Researcher: A leucine on a helix, right beside an arginine, sits in the middle of this site on a GNAT family N-acetyltransferase from the Bacteroidota/Chlorobiota group.

The target is: MTIRQATVADYDRIAQLFRNTILNVNIRHYSPEQVKVWSERVKDTPRWLRKITDQYFLLVEDGDELQGMGSITPDGYLDMMYVSHLHQGKGIARMLVEKLEAFARKREVSLIRVDVSLTARPFFERMGFRIVRPQKVEMDGLIFDNFVMEKQL

The starting nanobody is: EVQLVESGGGTVQPGGSLRLSCEVSGTISRIDFMGWDRQAPGKQRELVATIADDGTKIYADSVKGRFAISRDKDKNTVYLEMNNLKPEDTAVYYCDVYARLPGSTKGTPSWGQGTQVTVSS

Predicted starting complex, target first:
């Protein structure tokens, strides 16, 4: 199992992980229609290529298998955190968060911000993030409940 | 300070071919990726093809096998060869580029004015 920074050549595998995690994990807390709409957000290819290019974007791999991904902007917005439904419970998400926090500390960022799904909330609480407020996000006419969370470094 | 000059659009019969080009100029330290989006009447803008600095090419499923993107790095020009055109390819095609200015660690998106491609009998 290895961790490396993503490149644009990884886009197709990143998109597949994003879709599969939402459809198979986030379905625990969101409706089938919600997870379909959410999973299709990766179709905005230029936006995703900008995320890969501009953020500290990490991949966790074992051989050819992409098992997880996480990313943070240079100013401390933790944008992506997705772990394959086939590789849950292996500490992948914890390892990713710790690496993203280390990057933020090196850049002297004092606060990490994240928009956290209902599914991911317990994990982020265990990692020391606190809820700032609940929020509602609209995507393609559907309303998604999630949380704004922060961690002081 | 990035400028894009598009050319090559027009009207063709179904099954025909067109070649789009887009020359990028201005003070640029690096082009991270460049390519083409399109927007048909009443539809959302969608990716057609993009090419990254390392040569990686990405295509929309609807155009795979029919369209080919390429780049001339010496001229900062991107090309789209469109073959076996179908009426559903009718749209305004926009050149786009994600480029960095000297001294910048982040890219800036820029878009062309668009060129019309019409596929009709």
């Amino acid at each position: 199992m290895t961790i490396r920074q993503a490149t644009v050549a990884d886009y197709d595998r990143i998109a597949q992980l994003f879709r599969n995690t939402i459809l198979n994990v986030n379905i625990r807390h969101y409706s089938p229609e919600q997870v379909k709409v959410w999973s299709e957000r990766v179709k905005d290819t230029p936006r995703w290529l900008r995320k890969i290019t501009d953020q500290y974007f990490l991949l966790v791999e074992d051989g050819d298998e992409l098992q997880g991904m996480g990313s943070i902007t240079p100013d401390g917005y933790l944008d992506m955190m997705y772990v394959s439904h086939l590789h849950q419970g292996k500490g992948i998400a914890r390892m990713l968060v710790e690496k993203l926090e280390a990057f933020a500390r090196k850049r002297e960022v004092s606060l990490i911000r994240v928009d956290v799904s209902l599914t991911a909330r317990p994990f982020f609480e265990r990692m020391g993030f606190r809820i700032v407020r609940p929020q509602k996000v609209e995507m393609d006419g559907l309303i998604f409940d999630n949380f704004v969370m922060e961690k002081q470094l | 300070e990035v400028q894009l000059v598009e050319s090559g659009g027009g009207t063709v019969q179904p099954g025909g071919s067109l070649r789009l080009s887009c020359e990028v100029s201005g003070t640029i330290s690096r082009i991270d990726f460049m390519g083409w989006d399109r927007q048909a009447p009443g539809k959302q803008r969608e990716l057609v093809a993009t090419i990254a600095d390392d040569g990686t090419k990405i295509y929309a499923d609807s155009v795979k096998g029919r369209f080919a993107i390429s780049r001339d790095k010496d001229k900062n020009t991107v090309y789209l060869e469109m073959n076996n055109l179908k009426p559903e390819d009718t749209a305004v095609y926009y050149c786009d580029v994600y480029a960095r200015l000297p001294g910048s660690t982040k890219g800036t998106p820029s878009w062309g004015q668009g060129t019309q491609v019409t596929v009709s009998s």

How do they meet?

Modeller: All structures and binding outcomes here are computed from modelled interfaces, not measured. Numbering is sequential along each chain, with no antibody scheme. That leucine, target L49, touches binder F33 in CDR1 and T50 and I58 in CDR2. Binder Y98 in CDR3 lies against target R50 and hydrogen-bonds to target D54.

Researcher: What do I58L and Y98F do together?

Modeller: Predicted affinity falls sharply. I58 rests on target Y11 and L49, and Y98 on target R50 and D54, but the candidate has no reliable placement. Leucine branches differently and phenylalanine lacks the hydrogen-bonding hydroxyl, so either could be responsible.

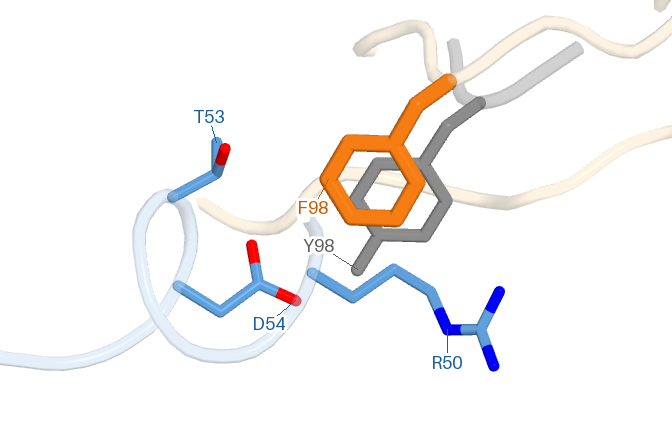
Y98F, with the old side chain gray, the new one orange, and target R50, T53 and D54 blue. The close-ups each come from a single predicted structure, whose polar contacts are dashed; the discussion ignores those that don't recur across predictions.

Researcher: And T56N with I58V?

Modeller: That scores far below the incumbent, still the starting design. T56 in CDR2 contacts target V8 and A9. Asparagine is more polar and valine shortens position 58, perhaps thinning the hydrophobic contact, but the new pose is too uncertain to tell.

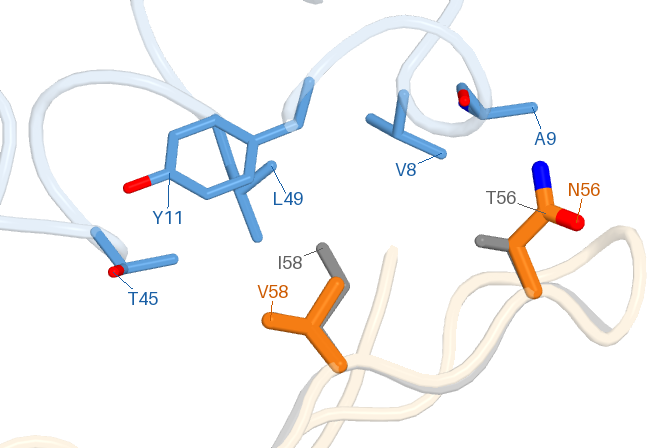
I58V and T56N overlaid on the earlier pose, near target V8, A9, Y11 and L49.

Researcher: What about Y98N and R100L in CDR3?

Modeller: The pair is far inferior by the score, with no dependable pose. Binder R100 only grazes target T53, whereas asparagine removes the ring lying on target R50 and D54. That makes Y98N the likelier cause, though it isn't isolated.

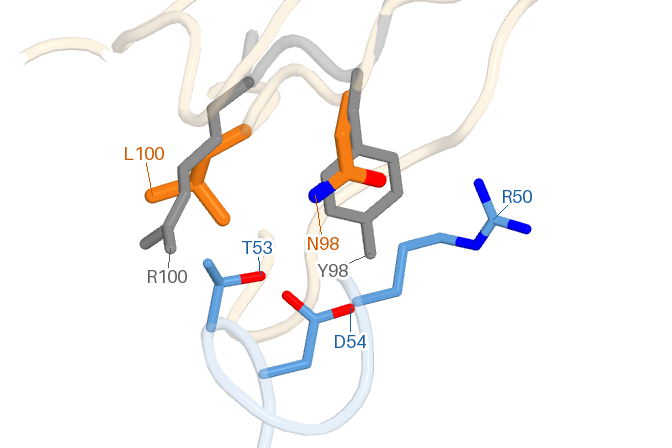
Y98N and R100L beside target R50, T53 and D54.

Researcher: How does I58G fare alone?

Modeller: Predicted affinity falls steeply, and the binder's placement becomes uncertain. Glycine leaves nothing to cover target Y11 and L49 and loosens the backbone, suggesting this position needs a substantial side chain.

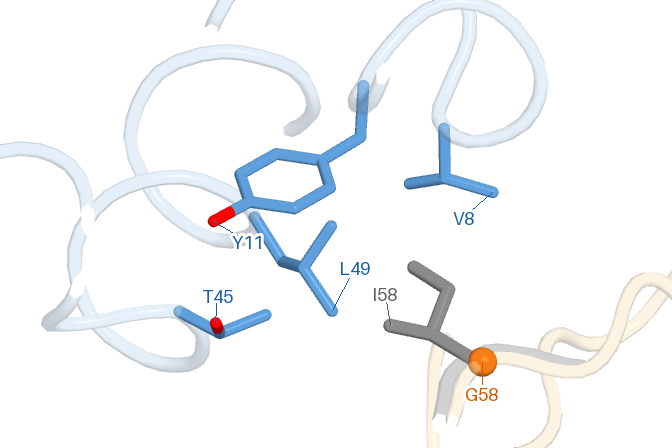
I58G overlaid on the earlier pose, near target Y11 and L49.

Researcher: And T50S with I58V?

Modeller: It scores far below the incumbent and finds no convincing pose. Each mutation removes a methyl group from a residue touching target L49, so together they may leave that leucine poorly covered.

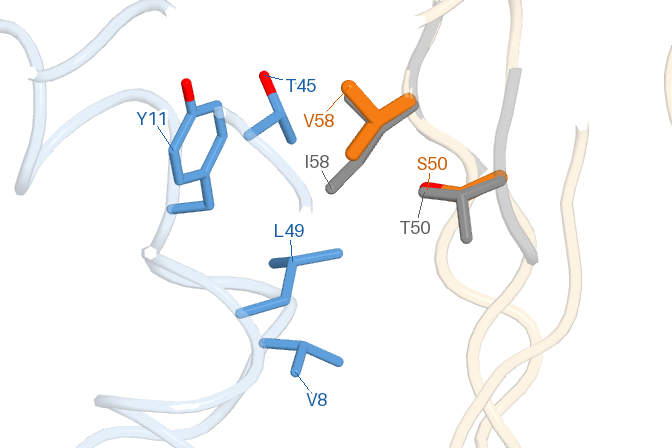
I58V and T50S overlaid on the earlier pose, near target V8, Y11 and L49.

Researcher: What happens with D32L and I58Y?

Modeller: Predicted affinity rises, and this becomes the incumbent. Leucine in CDR1 keeps the contact with target T53 while removing a negative charge near target D54. Tyrosine lies on target Y11 and T45, where isoleucine met Y11 and L49. Either could help. Binder F33 also gains target T53 and binder T56 gains target T7, although framework D61 approaches the like-charged target D12.

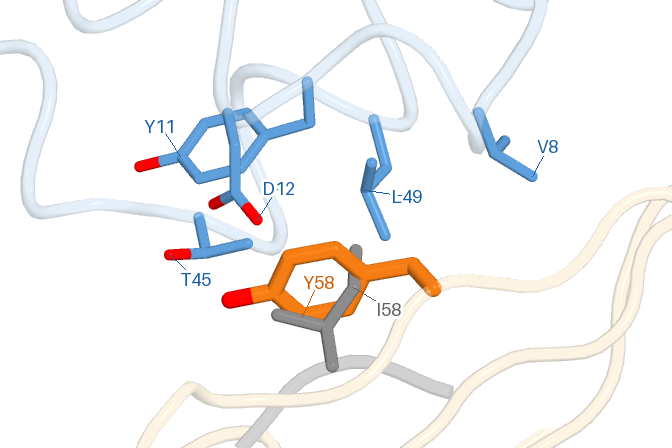
I58Y among target Y11, T45 and L49.

Researcher: From there, T56N and Y58A?

Modeller: The candidate is much inferior by the score and cannot be placed reliably. Alanine removes the ring from target Y11 and T45, plausibly leaving a gap, while asparagine may disturb the contact with target T7.

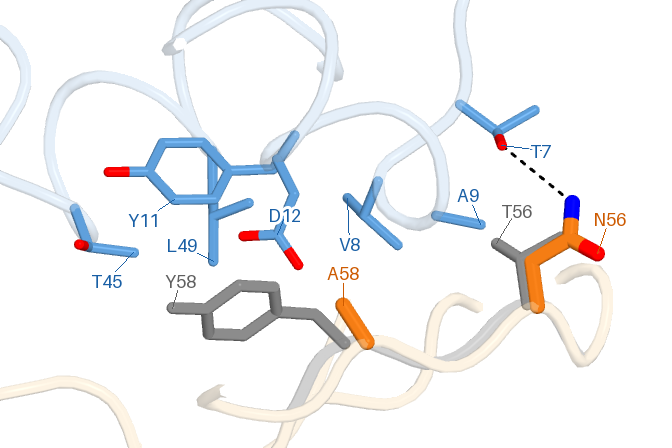
Y58A and T56N near target T7, Y11 and T45.

Researcher: What does L32R do?

Modeller: It scores above the incumbent and is carried forward. Arginine still lies against target T53, but adds a hydrogen bond to its backbone and a salt bridge to target D54. A long, positively tipped side chain appears to suit this acidic spot.

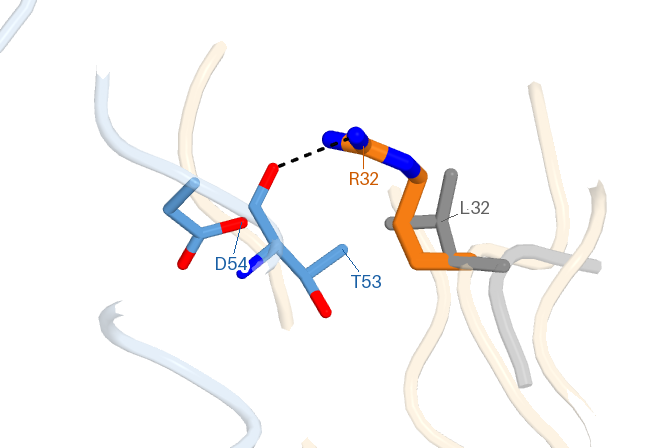
L32R beside target T53 and D54.

Researcher: And Y58I with P109D?

Modeller: Predicted affinity falls a long way. Isoleucine trades target T45 for L49, and binder T56 shifts from target T7 back to V8 and A9. In CDR3, D109 forms a salt bridge with target R50 where proline had no lasting contact, so a new salt bridge doesn't guarantee a gain.

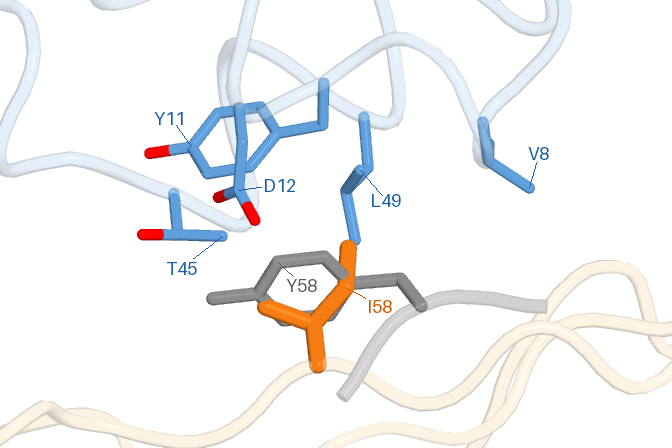
Y58I among target Y11, T45 and L49.

Researcher: How about A52V and Y98F?

Modeller: They score far below the incumbent, without a trustworthy pose. A52 in CDR2 sits against target V8, where valine may crowd, and phenylalanine cannot hydrogen-bond to target D54. The effects can't be separated.

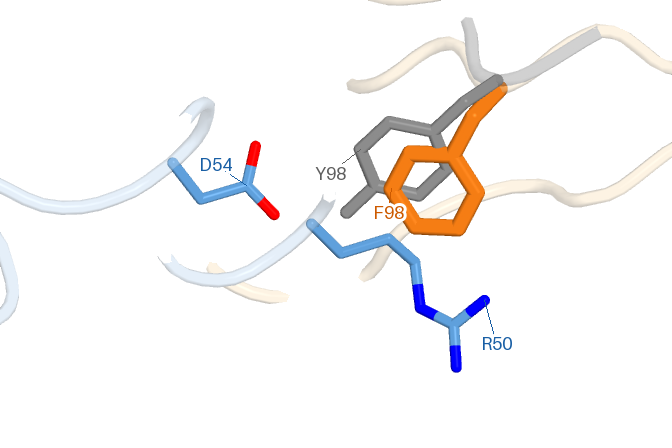
Y98F overlaid on the earlier pose, beside target R50 and D54.

Researcher: What comes of T50V and T56S?

Modeller: The candidate is superior by the score and becomes the incumbent. Valine keeps target L49, serine keeps target T7, and binder Y58 gains target V8. Replacing threonine's hydroxyl with a methyl plausibly suits the neighbouring leucine, but neither mutation can be credited alone.

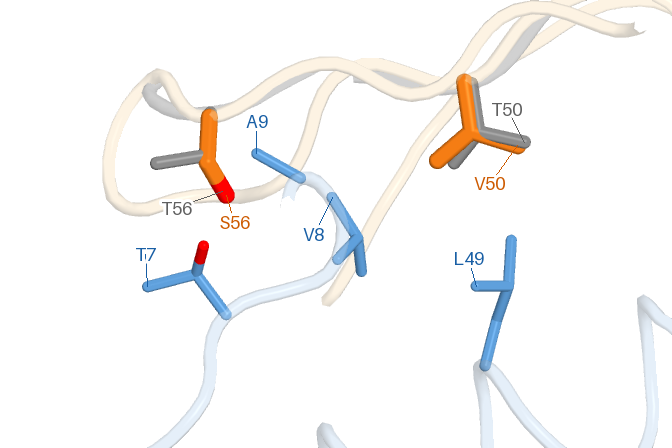
T56S and T50V near target T7, V8 and L49.

Researcher: And V50R with Y98H?

Modeller: Predicted affinity falls heavily. The contacts explain little: arginine still touches target L49, and histidine keeps tyrosine's partners and hydrogen bond, though framework L47 loses target L49. A charge against leucine, or the smaller ring, may be costly.

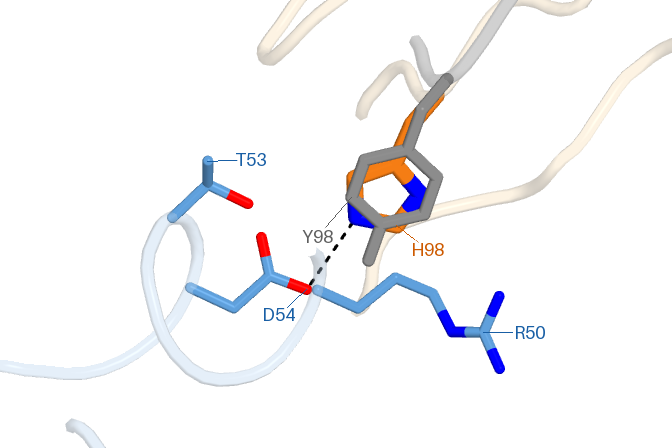
Y98H beside target R50, T53 and D54.

Researcher: What about Y98P alone?

Modeller: It is far inferior by the score. Proline keeps none of tyrosine's contacts with target R50 and D54, and binder L47 loses target P46 and L49. The tyrosine looks like an anchor, although proline may also distort the backbone.

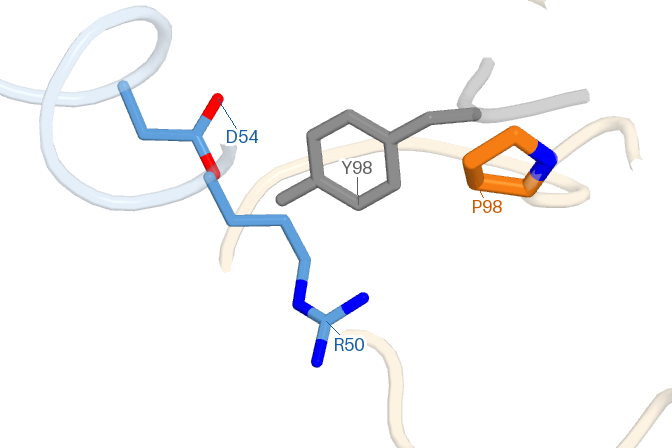
Y98P beside target R50 and D54.

Researcher: And V50L combined with Y98P?

Modeller: That also scores far below the incumbent. Proline again makes no stable contact, and binder position 50 moves from target L49 to V8. Binder R32, F33 and L47 all lose some packing, suggesting a wider shift.

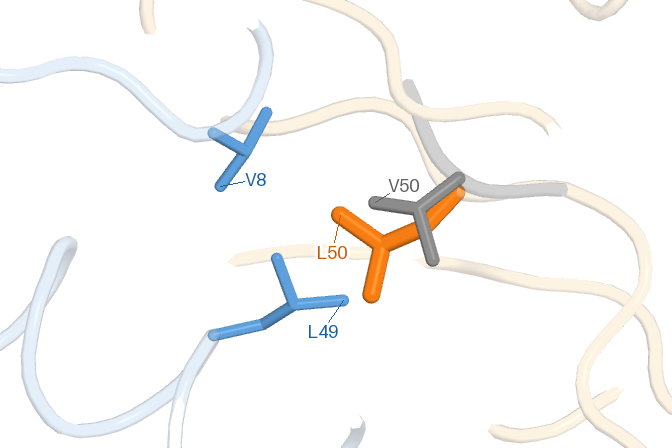
V50L near target V8 and L49.

Researcher: What do R32H and F33V do in CDR1?

Modeller: Predicted affinity falls sharply. Histidine merely brushes target T53 and D54, without arginine's hydrogen bond or salt bridge. Valine retains target T53 but loses phenylalanine's contacts with target L49 and R50. Both may be too short.

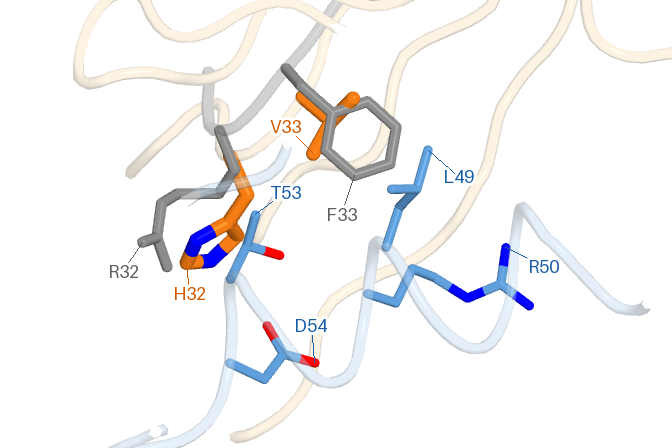
F33V and R32H near target L49, R50, T53 and D54.

Researcher: And F33V with V50A?

Modeller: It scores about level with the incumbent, which stays. Valine again reaches only target T53, and alanine scarcely meets target L49, so the contacts don't explain the tolerance. It hints that R32H was the costlier mutation in the previous candidate, unless alanine compensates here.

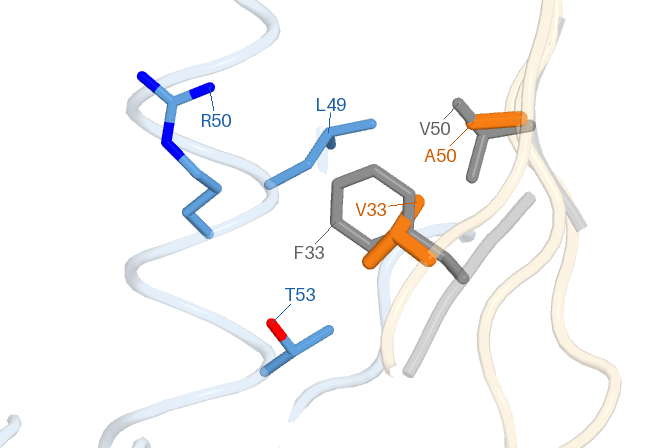
F33V and V50A near target L49, R50 and T53.

Researcher: How does Y58K fare?

Modeller: It scores below the incumbent. Lysine keeps target Y11 and forms a salt bridge with D12, but gives up V8, T45 and L49, while binder L47 loses target T45 and P46. The charge pair apparently cannot replace the ring's broad coverage.

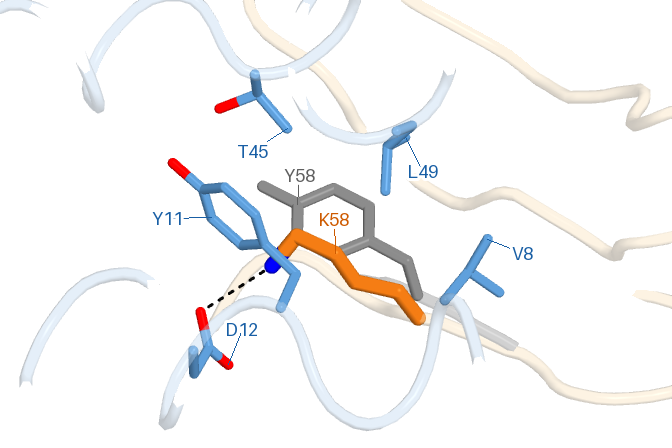
Y58K among target V8, Y11, D12, T45 and L49.

Researcher: Which design is best overall?

Modeller: The one carrying D32R, T50V, T56S and I58Y, which scores far above the start and has a confidently modelled interface.

Its sequence is: EVQLVESGGGTVQPGGSLRLSCEVSGTISRIRFMGWDRQAPGKQRELVAVIADDGSKYYADSVKGRFAISRDKDKNTVYLEMNNLKPEDTAVYYCDVYARLPGSTKGTPSWGQGTQVTVSS

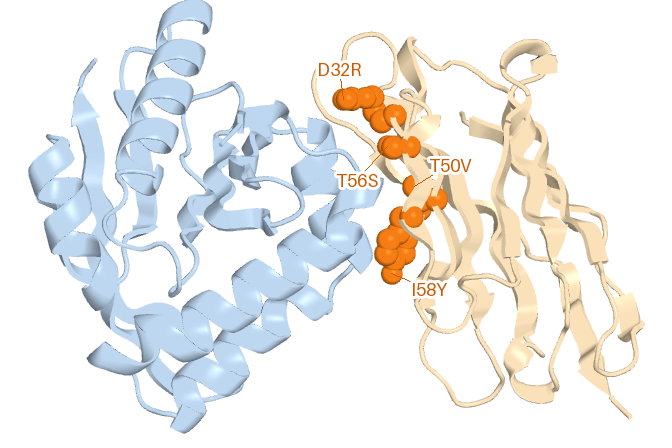
The final complex, with the target pale blue, the binder pale orange, and side chains that differ from the start as orange spheres.

Researcher: What does this target want from a binder?

Modeller: The predictions favor tyrosine at binder position 58, spread over target V8, Y11, T45 and L49, and tyrosine at 98, lying on target R50 and hydrogen-bonding to D54. They favor arginine at binder 32, reaching target D54 and the T53 backbone.

Between these, binder F33, L47 and V50 give target L49 hydrophobic surroundings, though shrinking 33 and 50 together is tolerated. Small binder residues, A52 and S56, meet target V8 and T7, and framework K64 pairs with target D12.

The predictions argue against small or aliphatic residues at 58, against trading that ring for a salt bridge, and against proline at 98. Other replacements of Y98, and extra bulk at binder 50 or 52, also look unfavorable, but that evidence comes only from paired mutations.